The target is ribonuclease P protein component from Muribaculaceae.

Target sequence: MDYKLSKDEKLTSRTAIERLFDEGKSIMAFPLRAAYRLRPCGEHPVQFLISIPKKRIRKAVGRVTLRRRTREAYRLARRELLLPALEQHGIGVDIAFVYLDSTPVPYSVISEKMNHLLTRIAQEAAEQQLPDNKEESK

Starting nanobody, numbered sequentially along its chain: QVQLQESGGGLVQAGGSLRLSCKASGIILSKNLVTWYRQAPGKERELVALIDDDGGRNTVDSVKGRFTISRDNVQNTVYLEMNNLKPEDTAVYYCNAMILRTGEEYWGQGTQVTVSS

Backbone model:
């Protein structure tokens, strides 16, 4: 139960998605790319989406498999690598994971790159303060 | 109207070098993902190198150390520098720009690279 993802962790707000891609920062850990935008912590510390572009991975079964592998890698890693920094600093984050390669990769590669991405985002969260979060922490 | 135009292809001896250019109008390459693909006769199109809006880049293993992707934001142009060319690098090379939020893509017409032994 500790690793279960809720439906509400999916990033679906059109406005939030637009701001993520317009104002967010990014990290590449090929074949993954994470766009992310720090925000005040809301009801959910993380909301995310996964994009496996159809033009990169032509076969639907490949896209379904990669989406599942990417979601699983995030689900297992976030508790240790991302959530503690967010909770410690009262920060939330919106994330878009985008698959960039033209061929599927094994889960082990996705997991390694996901760990790198989440570690980097957690480091950024620990180094930044939002005005609302600063008042709440004191 | 988005347009991508590749140039710089041609015939070169094995071991030689070429620099491909992808110049764009109607889209800002420095704000998007730009990818070089290639397609040899009878083969599927394959990714060669890419550069994203933050300057993150990757080159596939088969050309790593020989090909370099770069960008000139003033000229709105992305380059592929190809060194130590081999006959197996012979292909039509295509520039692709993708809007990361939507997945919408734009393609150039391609430029032929032919490497003779």
């Amino acid at each position: 139960m500790d690793y279960k993802l809720s439906k509400d962790e999916k990033l679906t707000s059109r406005t939030a998605i637009e701001r993520l891609f317009d104002e967010g920062k990014s990290i590449m850990a090929f074949p993954l790319r994470a766009a992310y935008r720090l925000r005040p912590c809301g009801e959910h510390p993380v909301q995310f989406l996964i994009s496996i572009p159809k033009k990169r991975i032509r076969k639907a079964v490949g896209r379904v498999t990669l989406r599942r592998r990417t979601r699983e890698a995030y689900r297992l890693a976030r508790r240790e690598l991302l959530l503690p920094a967010l909770e410690q600093h009262g920060i939330g984050v919106d994330i878009a994971f985008v698959y960039l390669d033209s061929t599927p990769v094994p889960y082990s590669v996705i997991s390694e790159k996901m760990n790198h991405l989440l570690t980097r985002i957690a480091q950024e969260a620990a180094e930044q303060q939002l005005p609302d979060n600063k008042e709440e922490s004191k | 109207q988005v347009q991508l135009q590749e140039s710089g292809g041609g015939l070169v001896q094995a071991g030689g070098s070429l620099r491909l250019s992808c110049k764009a109008s109607g889209i800002i390459l420095s704000k998007n993902l730009v990818t070089w693909y290639r397609q040899a006769p009878g083969k599927e199109r394959e990714l060669v190198a890419l550069i994203d809006d933050d300057g993150g880049r990757n080159t596939v293993d088969s050309v790593k150390g020989r090909f370099t992707i770069s960008r000139d934001n003033v000229q709105n142009t992305v380059y592929l520098e190809m060194n130590n060319l081999k006959p197996e690098d012979t292909a039509v090379y295509y520039c692709n720009a993708m809007i990361l939020r939507t997945g919408e893509e734009y393609w150039g017409q391609g430029t032929q690279v032919t490497v003779s032994s």

Every structure here, and every verdict on whether a swap strengthens, weakens or maintains binding, comes from computation rather than measurement.

## Design 1: G56S

Problem: What happens when the binder's CDR2 takes the swap G56S?

Solution: It is predicted to bind far worse, so the starting sequence remains the working design. Gly56 only grazes the target's Met28, and with serine the complex cannot be modelled reliably. The loop may need glycine's small size or backbone freedom.

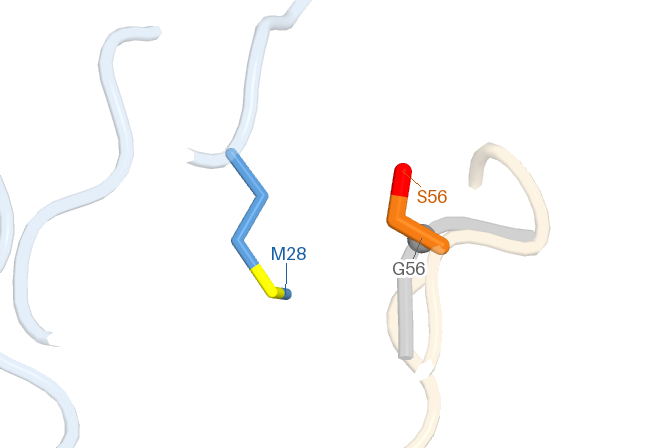
G56S is overlaid on the earlier pose near target Met28, with the old residue gray, the new one orange and the target blue. In every panel, a dashed line is a polar contact in that particular model; the discussion ignores those that don't recur across predictions.

## Design 2: R57T

Problem: How does R57T, one step along CDR2, fare?

Solution: It underperforms in silico and is dropped. Binder Arg57 has only a glancing contact with target Met28, yet threonine leaves the binding position uncertain. So faint a contact does not explain the loss.

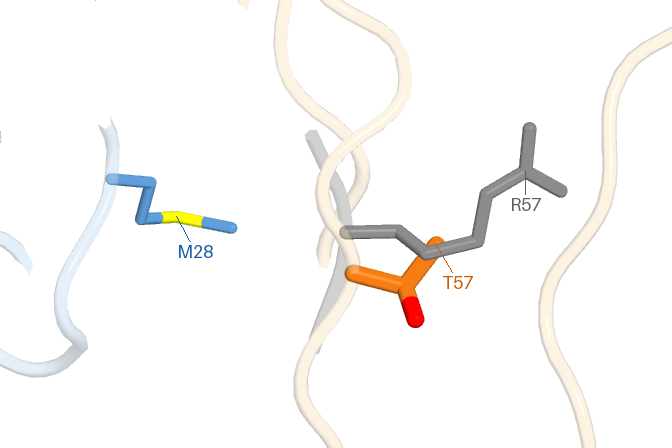
R57T is shown near target Met28.

## Design 3: G56V, R57V, E105D

Problem: What comes of combining G56V and R57V in CDR2 with E105D in CDR3?

Solution: The modelled interface deteriorates sharply, and none is kept. Binder Glu105 lies against target Lys55 and forms a salt bridge with target Arg56. Aspartate has less reach, while the valines may stiffen CDR2 beside target Met28. No dependable arrangement emerges to separate these possibilities.

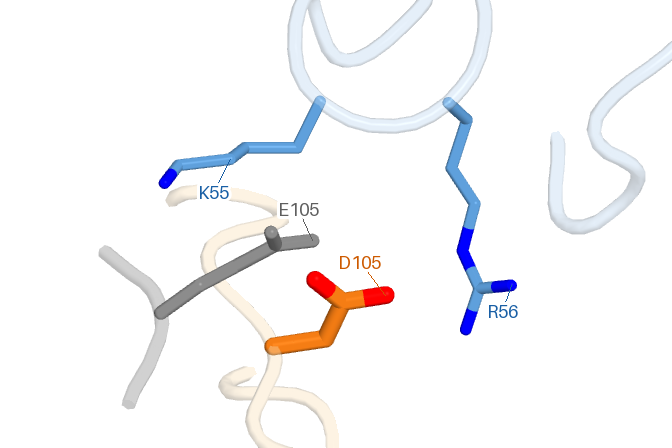
E105D is shown with target Lys55 and Arg56.

## Design 4: D52N

Problem: What does removing a CDR2 charge with D52N do?

Solution: Predicted binding is about unchanged, and the working design stands. Binder Asp52 touches target Met28 and pairs with target Arg33. Asparagine stays against Met28 and trades the salt bridge for hydrogen bonds to target Ser26 and Arg33. Binder Asp53 also takes over from Asp54 in bonding to Ser26. The charge at 52 appears replaceable.

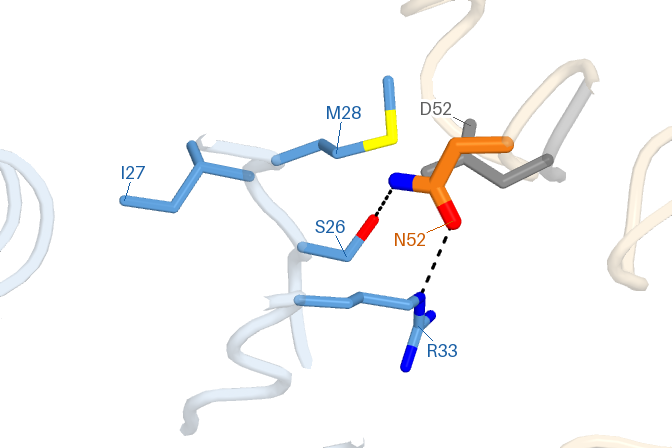
D52N is shown with target Ser26, Ile27, Met28 and Arg33.

## Design 5: L29F, D52S, R57T

Problem: How does L29F in CDR1 fare alongside D52S and R57T in CDR2?

Solution: The trio comes out ahead in the prediction and becomes the working design. Binder position 29 makes no lasting contact either way, and Thr57 still just brushes target Met28. Ser52 keeps its Met28 contact but gives up the bridge to target Arg33.

Elsewhere, binder Leu33 now meets target Leu100, and binder Asp53 replaces Asp54 as the hydrogen-bond partner of target Ser26. No single swap can take the credit, and R57T was unfavorable alone.

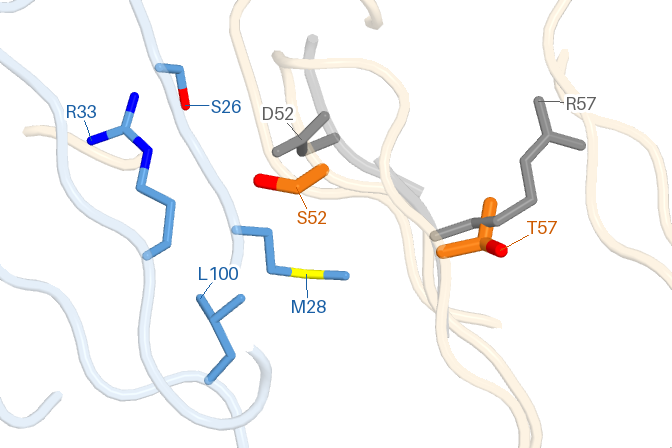
D52S and R57T are shown with target Ser26, Met28, Arg33 and Leu100.

## Design 6: L33R, T57K, R101H

Problem: What follows from L33R, T57K and R101H, one in each CDR?

Solution: The set is expected to hurt badly and is discarded. Binder Leu33 rests on target Leu100, Thr57 skims target Met28, and binder Arg101 leans on target Phe21. The variant has no trustworthy placement. Putting a charge against a leucine is one plausible cause.

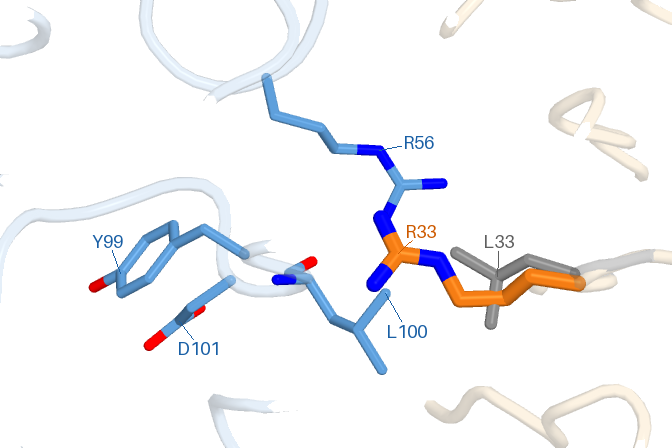
L33R is overlaid on the earlier pose with target Arg56, Tyr99, Leu100 and Asp101.

## Design 7: N96I, R101D, E105I

Problem: How does CDR3 respond to N96I, R101D and E105I?

Solution: This design falls far behind in the prediction and is set aside. Binder Asn96 and Glu105 both make polar links to target Arg56, which isoleucine side chains cannot supply. Aspartate at 101 replaces the long arginine lying on target Phe21, close to the acidic target Asp22. Any of these could explain why no clear complex is predicted.

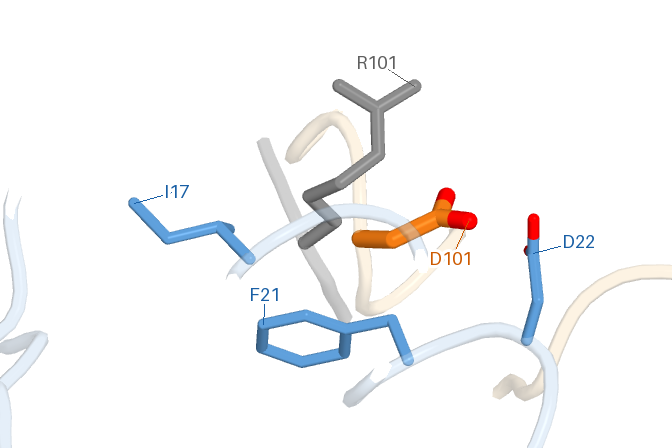
R101D is overlaid on the earlier pose with target Ile17, Phe21 and Asp22.

## Design 8: L50M

Problem: What is the effect of L50M in CDR2?

Solution: The modelled interface deteriorates greatly, so leucine stays. Binder Leu50 sits on target Met28 and Phe30, and methionine adds target Leu100. However, binder Thr35 and Asn96 lose their hydrogen bonds to target Arg56, and binder Met98 leaves target Pro53. The longer side chain seems to gain locally while unsettling its neighbors.

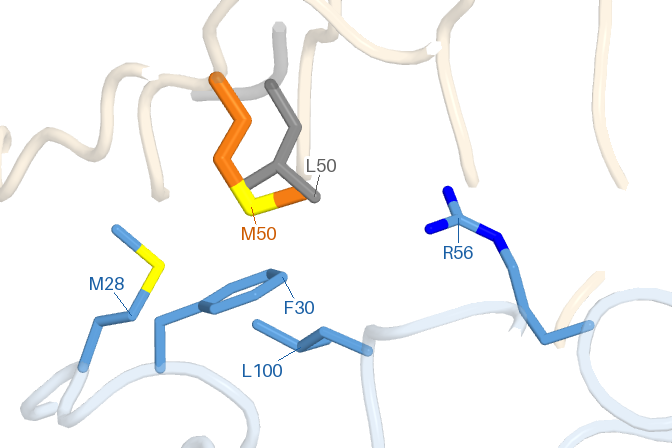
L50M is shown with target Met28, Phe30, Arg56 and Leu100.

## Design 9: D53E

Problem: What happens when D53E lengthens an acidic side chain in CDR2?

Solution: It is predicted to bind much worse and is not kept. Binder Asp53 hydrogen-bonds to target Ser26 and forms a salt bridge with target Arg33. With glutamate, the binder's position becomes uncertain. The charge is the same, so length or flexibility probably matters.

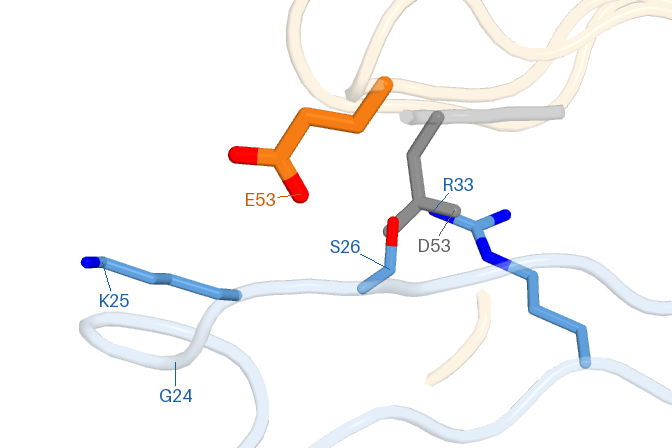
D53E is shown with target Gly24, Lys25, Ser26 and Arg33.

## Design 10: L33I, N58Q, M98G

Problem: What results from L33I, N58Q and M98G, spread across the CDRs?

Solution: They underperform heavily in silico and are dropped. The binder's original residues touch target Leu100, Phe30 and Pro53, respectively, and the variant yields no reliable model. Glycine removes a whole nonpolar side chain, a likely cost, though the subtler swaps may contribute.

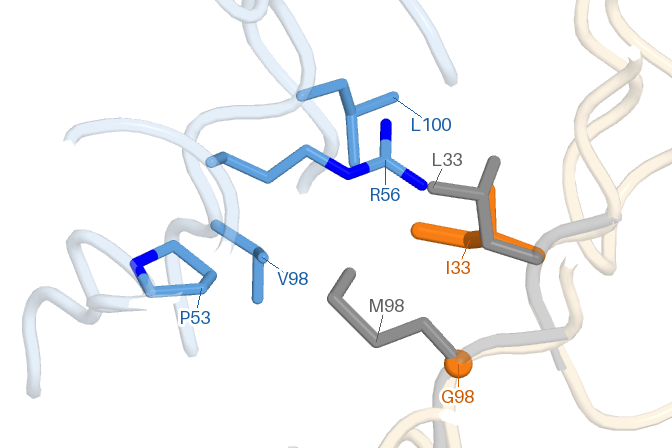
L33I and M98G are overlaid on the earlier pose with target Pro53, Arg56, Val98 and Leu100.

## Design 11: L50V, N58G, E105D

Problem: What does shortening three binder side chains with L50V, N58G and E105D do?

Solution: It is expected to hurt severely, and the working design is retained. Val50 still reaches target Met28 and Phe30, but Gly58 has little of asparagine's contact with Phe30. Asp105 bridges to target Lys55 instead of Arg56, and binder Asn96 and Met98 lose target Arg56 and Pro53. New polar links to target Asp22 and Lys55 apparently do not compensate.

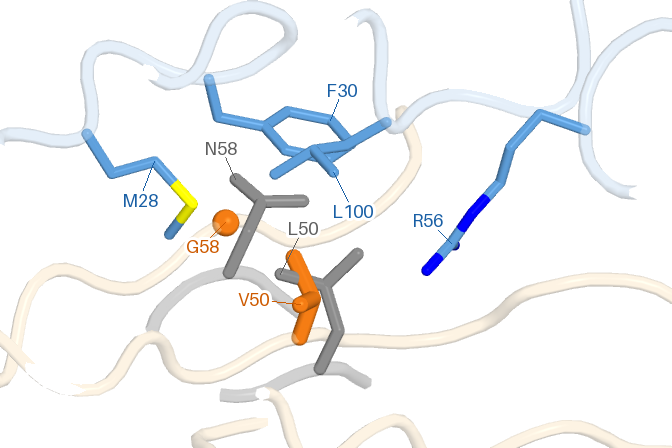
L50V and N58G are shown with target Met28, Phe30, Arg56 and Leu100.

## Design 12: L33V

Problem: How does the CDR1 swap L33V fare?

Solution: The modelled interface improves, and Val33 joins the working design. Valine keeps leucine's contact with target Leu100. Binder Leu50 now reaches that residue too, and binder Met98 meets target Arg56. A more compact nonpolar side chain may let its neighbors settle closer.

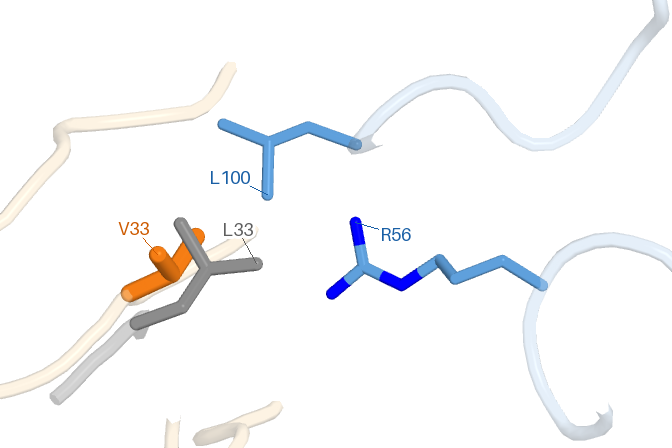
L33V is shown with target Arg56 and Leu100.

## Design 13: R101Y

Problem: What does an aromatic ring in CDR3, from R101Y, bring?

Solution: It comes out behind in the prediction, so arginine stays. Binder Arg101 lies on target Phe21. Tyrosine keeps that contact, adds target Ile17 and Glu18, and hydrogen-bonds to Glu18. These gains do not explain the result, though a positive charge may be preferable beside this acidic helix.

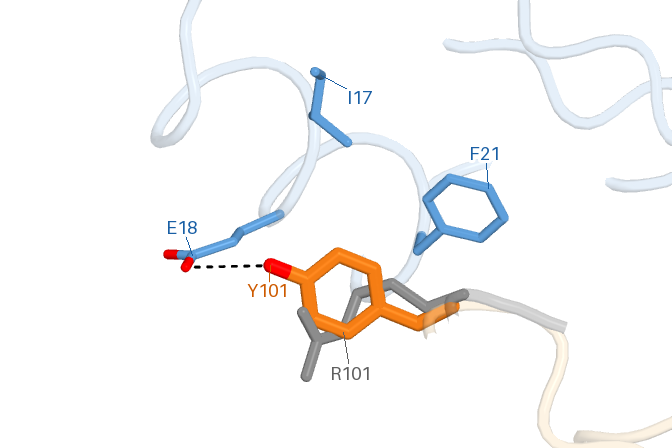
R101Y is shown with target Ile17, Glu18 and Phe21.

## Design 14: G103L

Problem: What happens when G103L adds a side chain to CDR3?

Solution: It is predicted to bind far better and is carried forward. Binder Gly103 hardly reaches target Lys55, whereas leucine settles against target Pro53. Binder Met98 also gains contact with target Leu100. Leucine probably covers exposed nonpolar surface on the proline ring, extending the hydrophobic patch.

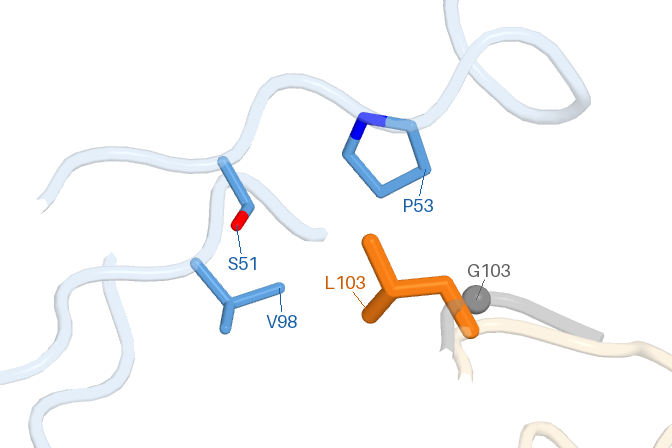
G103L is shown with target Ser51, Pro53 and Val98.

## Design 15: D53T, N58M, E105Q

Problem: How do D53T and N58M in CDR2 fare with E105Q in CDR3?

Solution: They underperform by a wide margin in silico and are discarded. The binder docks differently: Thr53 has no stable partner, Met58 moves from target Phe30 to Tyr3 and Leu76, and Gln105 meets target Glu112. Losing the salt bridges to both target Arg33 and Arg56 may remove what orients the binder.

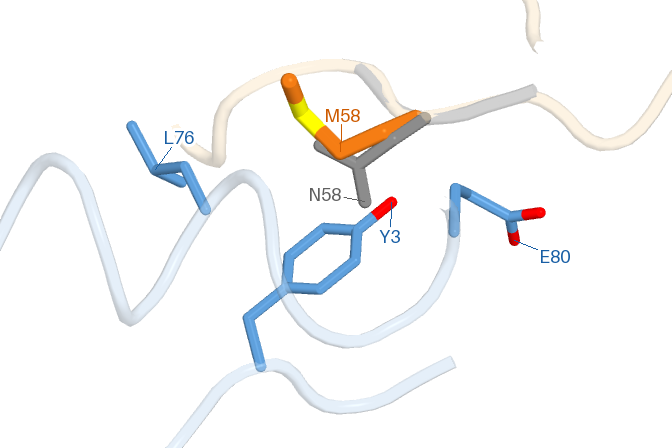
N58M is shown with target Tyr3, Leu76 and Glu80, with the earlier binder overlaid on the new pose.

## Design 16: L50M, S52V, L100V

Problem: What comes of L50M and S52V in CDR2 plus L100V in CDR3?

Solution: The modelled interface deteriorates markedly, and none is adopted. Binder Val52 and Val100 keep their predecessors' contacts with target Met28 and Arg33, but Met50 loses Met28. Binder Val33 leaves target Leu100, and binder Asp54 loses target Ile27 and its bond to the Met28 backbone. L50M is a suspect, given its earlier showing alone.

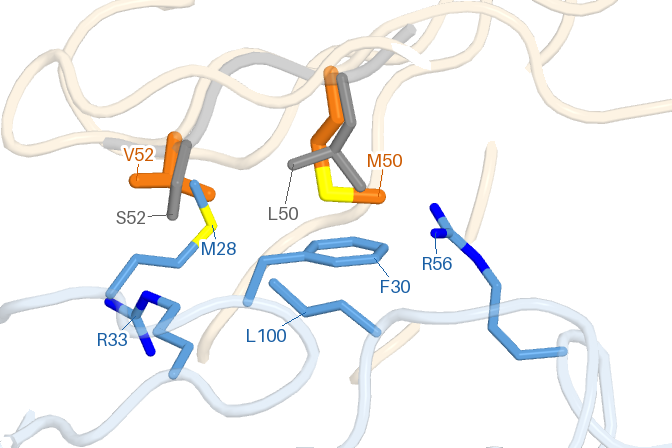
L50M and S52V are shown with target Met28, Phe30, Arg33, Arg56 and Leu100.

## Design 17: D53E, G56I, L100I

Problem: What follows from D53E and G56I in CDR2 with L100I in CDR3?

Solution: The combination lands far behind in the prediction and is dropped. Here binder Glu53 preserves the links to target Ser26 and Arg33, Ile56 presses on target Met28, and binder Ile100 adds target Phe21. Yet binder Asp54 loses its hold on target Ser26, Ile27 and Met28. Extra bulk in CDR2 may push it off that strand.

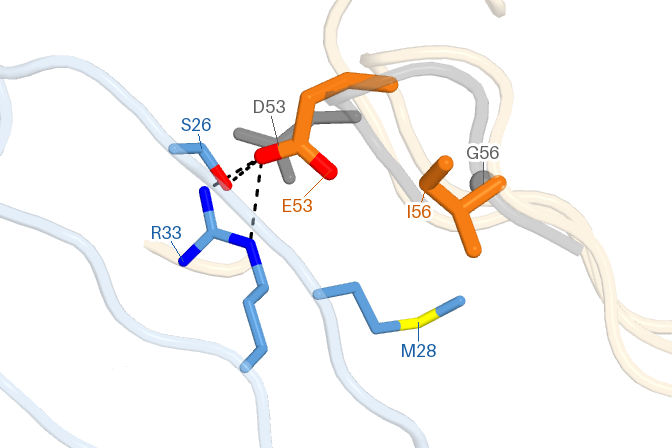
D53E and G56I are shown with target Ser26, Met28 and Arg33.

## Design 18: D54N

Problem: What does neutralizing a CDR2 aspartate with D54N do?

Solution: It performs about equally in silico, so Asp54 stays. Aspartate lies along target Ser26, Ile27 and Met28, bonding to the Met28 backbone. Asparagine bonds to the Ser26 backbone instead, while binder Glu105 adds packing against target Arg56. Hydrogen bonding seems to matter more here than charge.

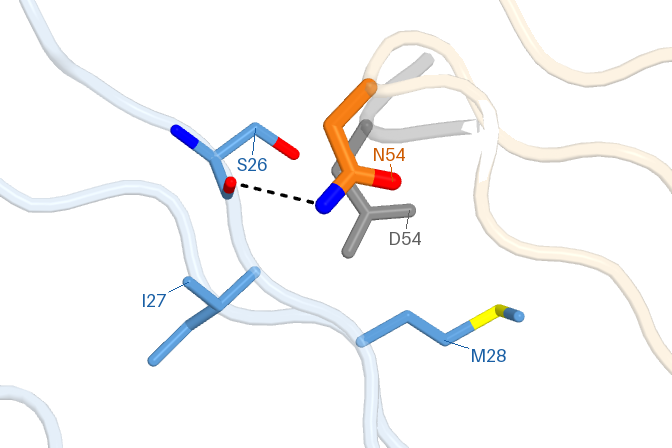
D54N is shown with target Ser26, Ile27 and Met28.

## What the predictions favor

Design 14 is the best overall. It carries L29F, L33V, D52S, R57T and G103L, has a confidently modelled interface, and is predicted to bind far better than the start.

Final sequence: QVQLQESGGGLVQAGGSLRLSCKASGIIFSKNVVTWYRQAPGKERELVALISDDGGTNTVDSVKGRFTISRDNVQNTVYLEMNNLKPEDTAVYYCNAMILRTLEEYWGQGTQVTVSS

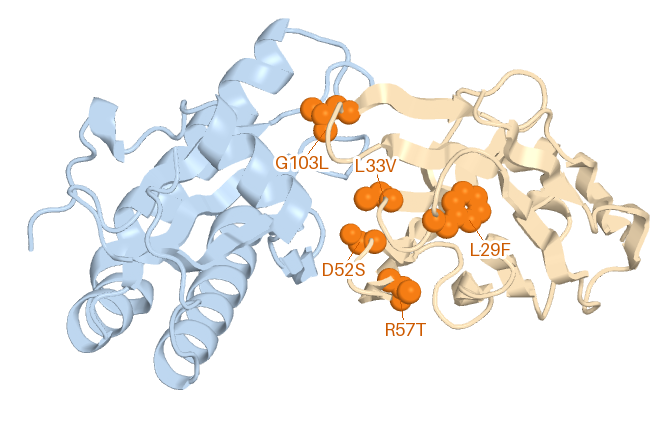
The final complex has the target in pale blue, the binder in pale orange and the changed side chains as orange spheres.

The predictions favor well-fitted nonpolar side chains over the target's Met28, Phe30, Pro53 and Leu100. The binder supplies these through Val33, Leu50, Met98 and Leu103, with Asn58 also resting on Phe30. The clearest single gains come from leucine at 103 and compact valine at 33.

Around that patch, the target's arginines take polar partners: binder Asp53 for Arg33, and binder Thr35, Asn96 and Glu105 for Arg56. Binder Arg101 suits target Phe21 and Asp22. Positions 52 and 54 accept small polar residues without needing a charge.

The predictions discourage replacing binder Gly56, lengthening Asp53, or putting methionine at 50 or tyrosine at 101. An added contact is a poor guide by itself, especially when it comes with lost bonds to target Arg56 or the Ser26 to Met28 strand.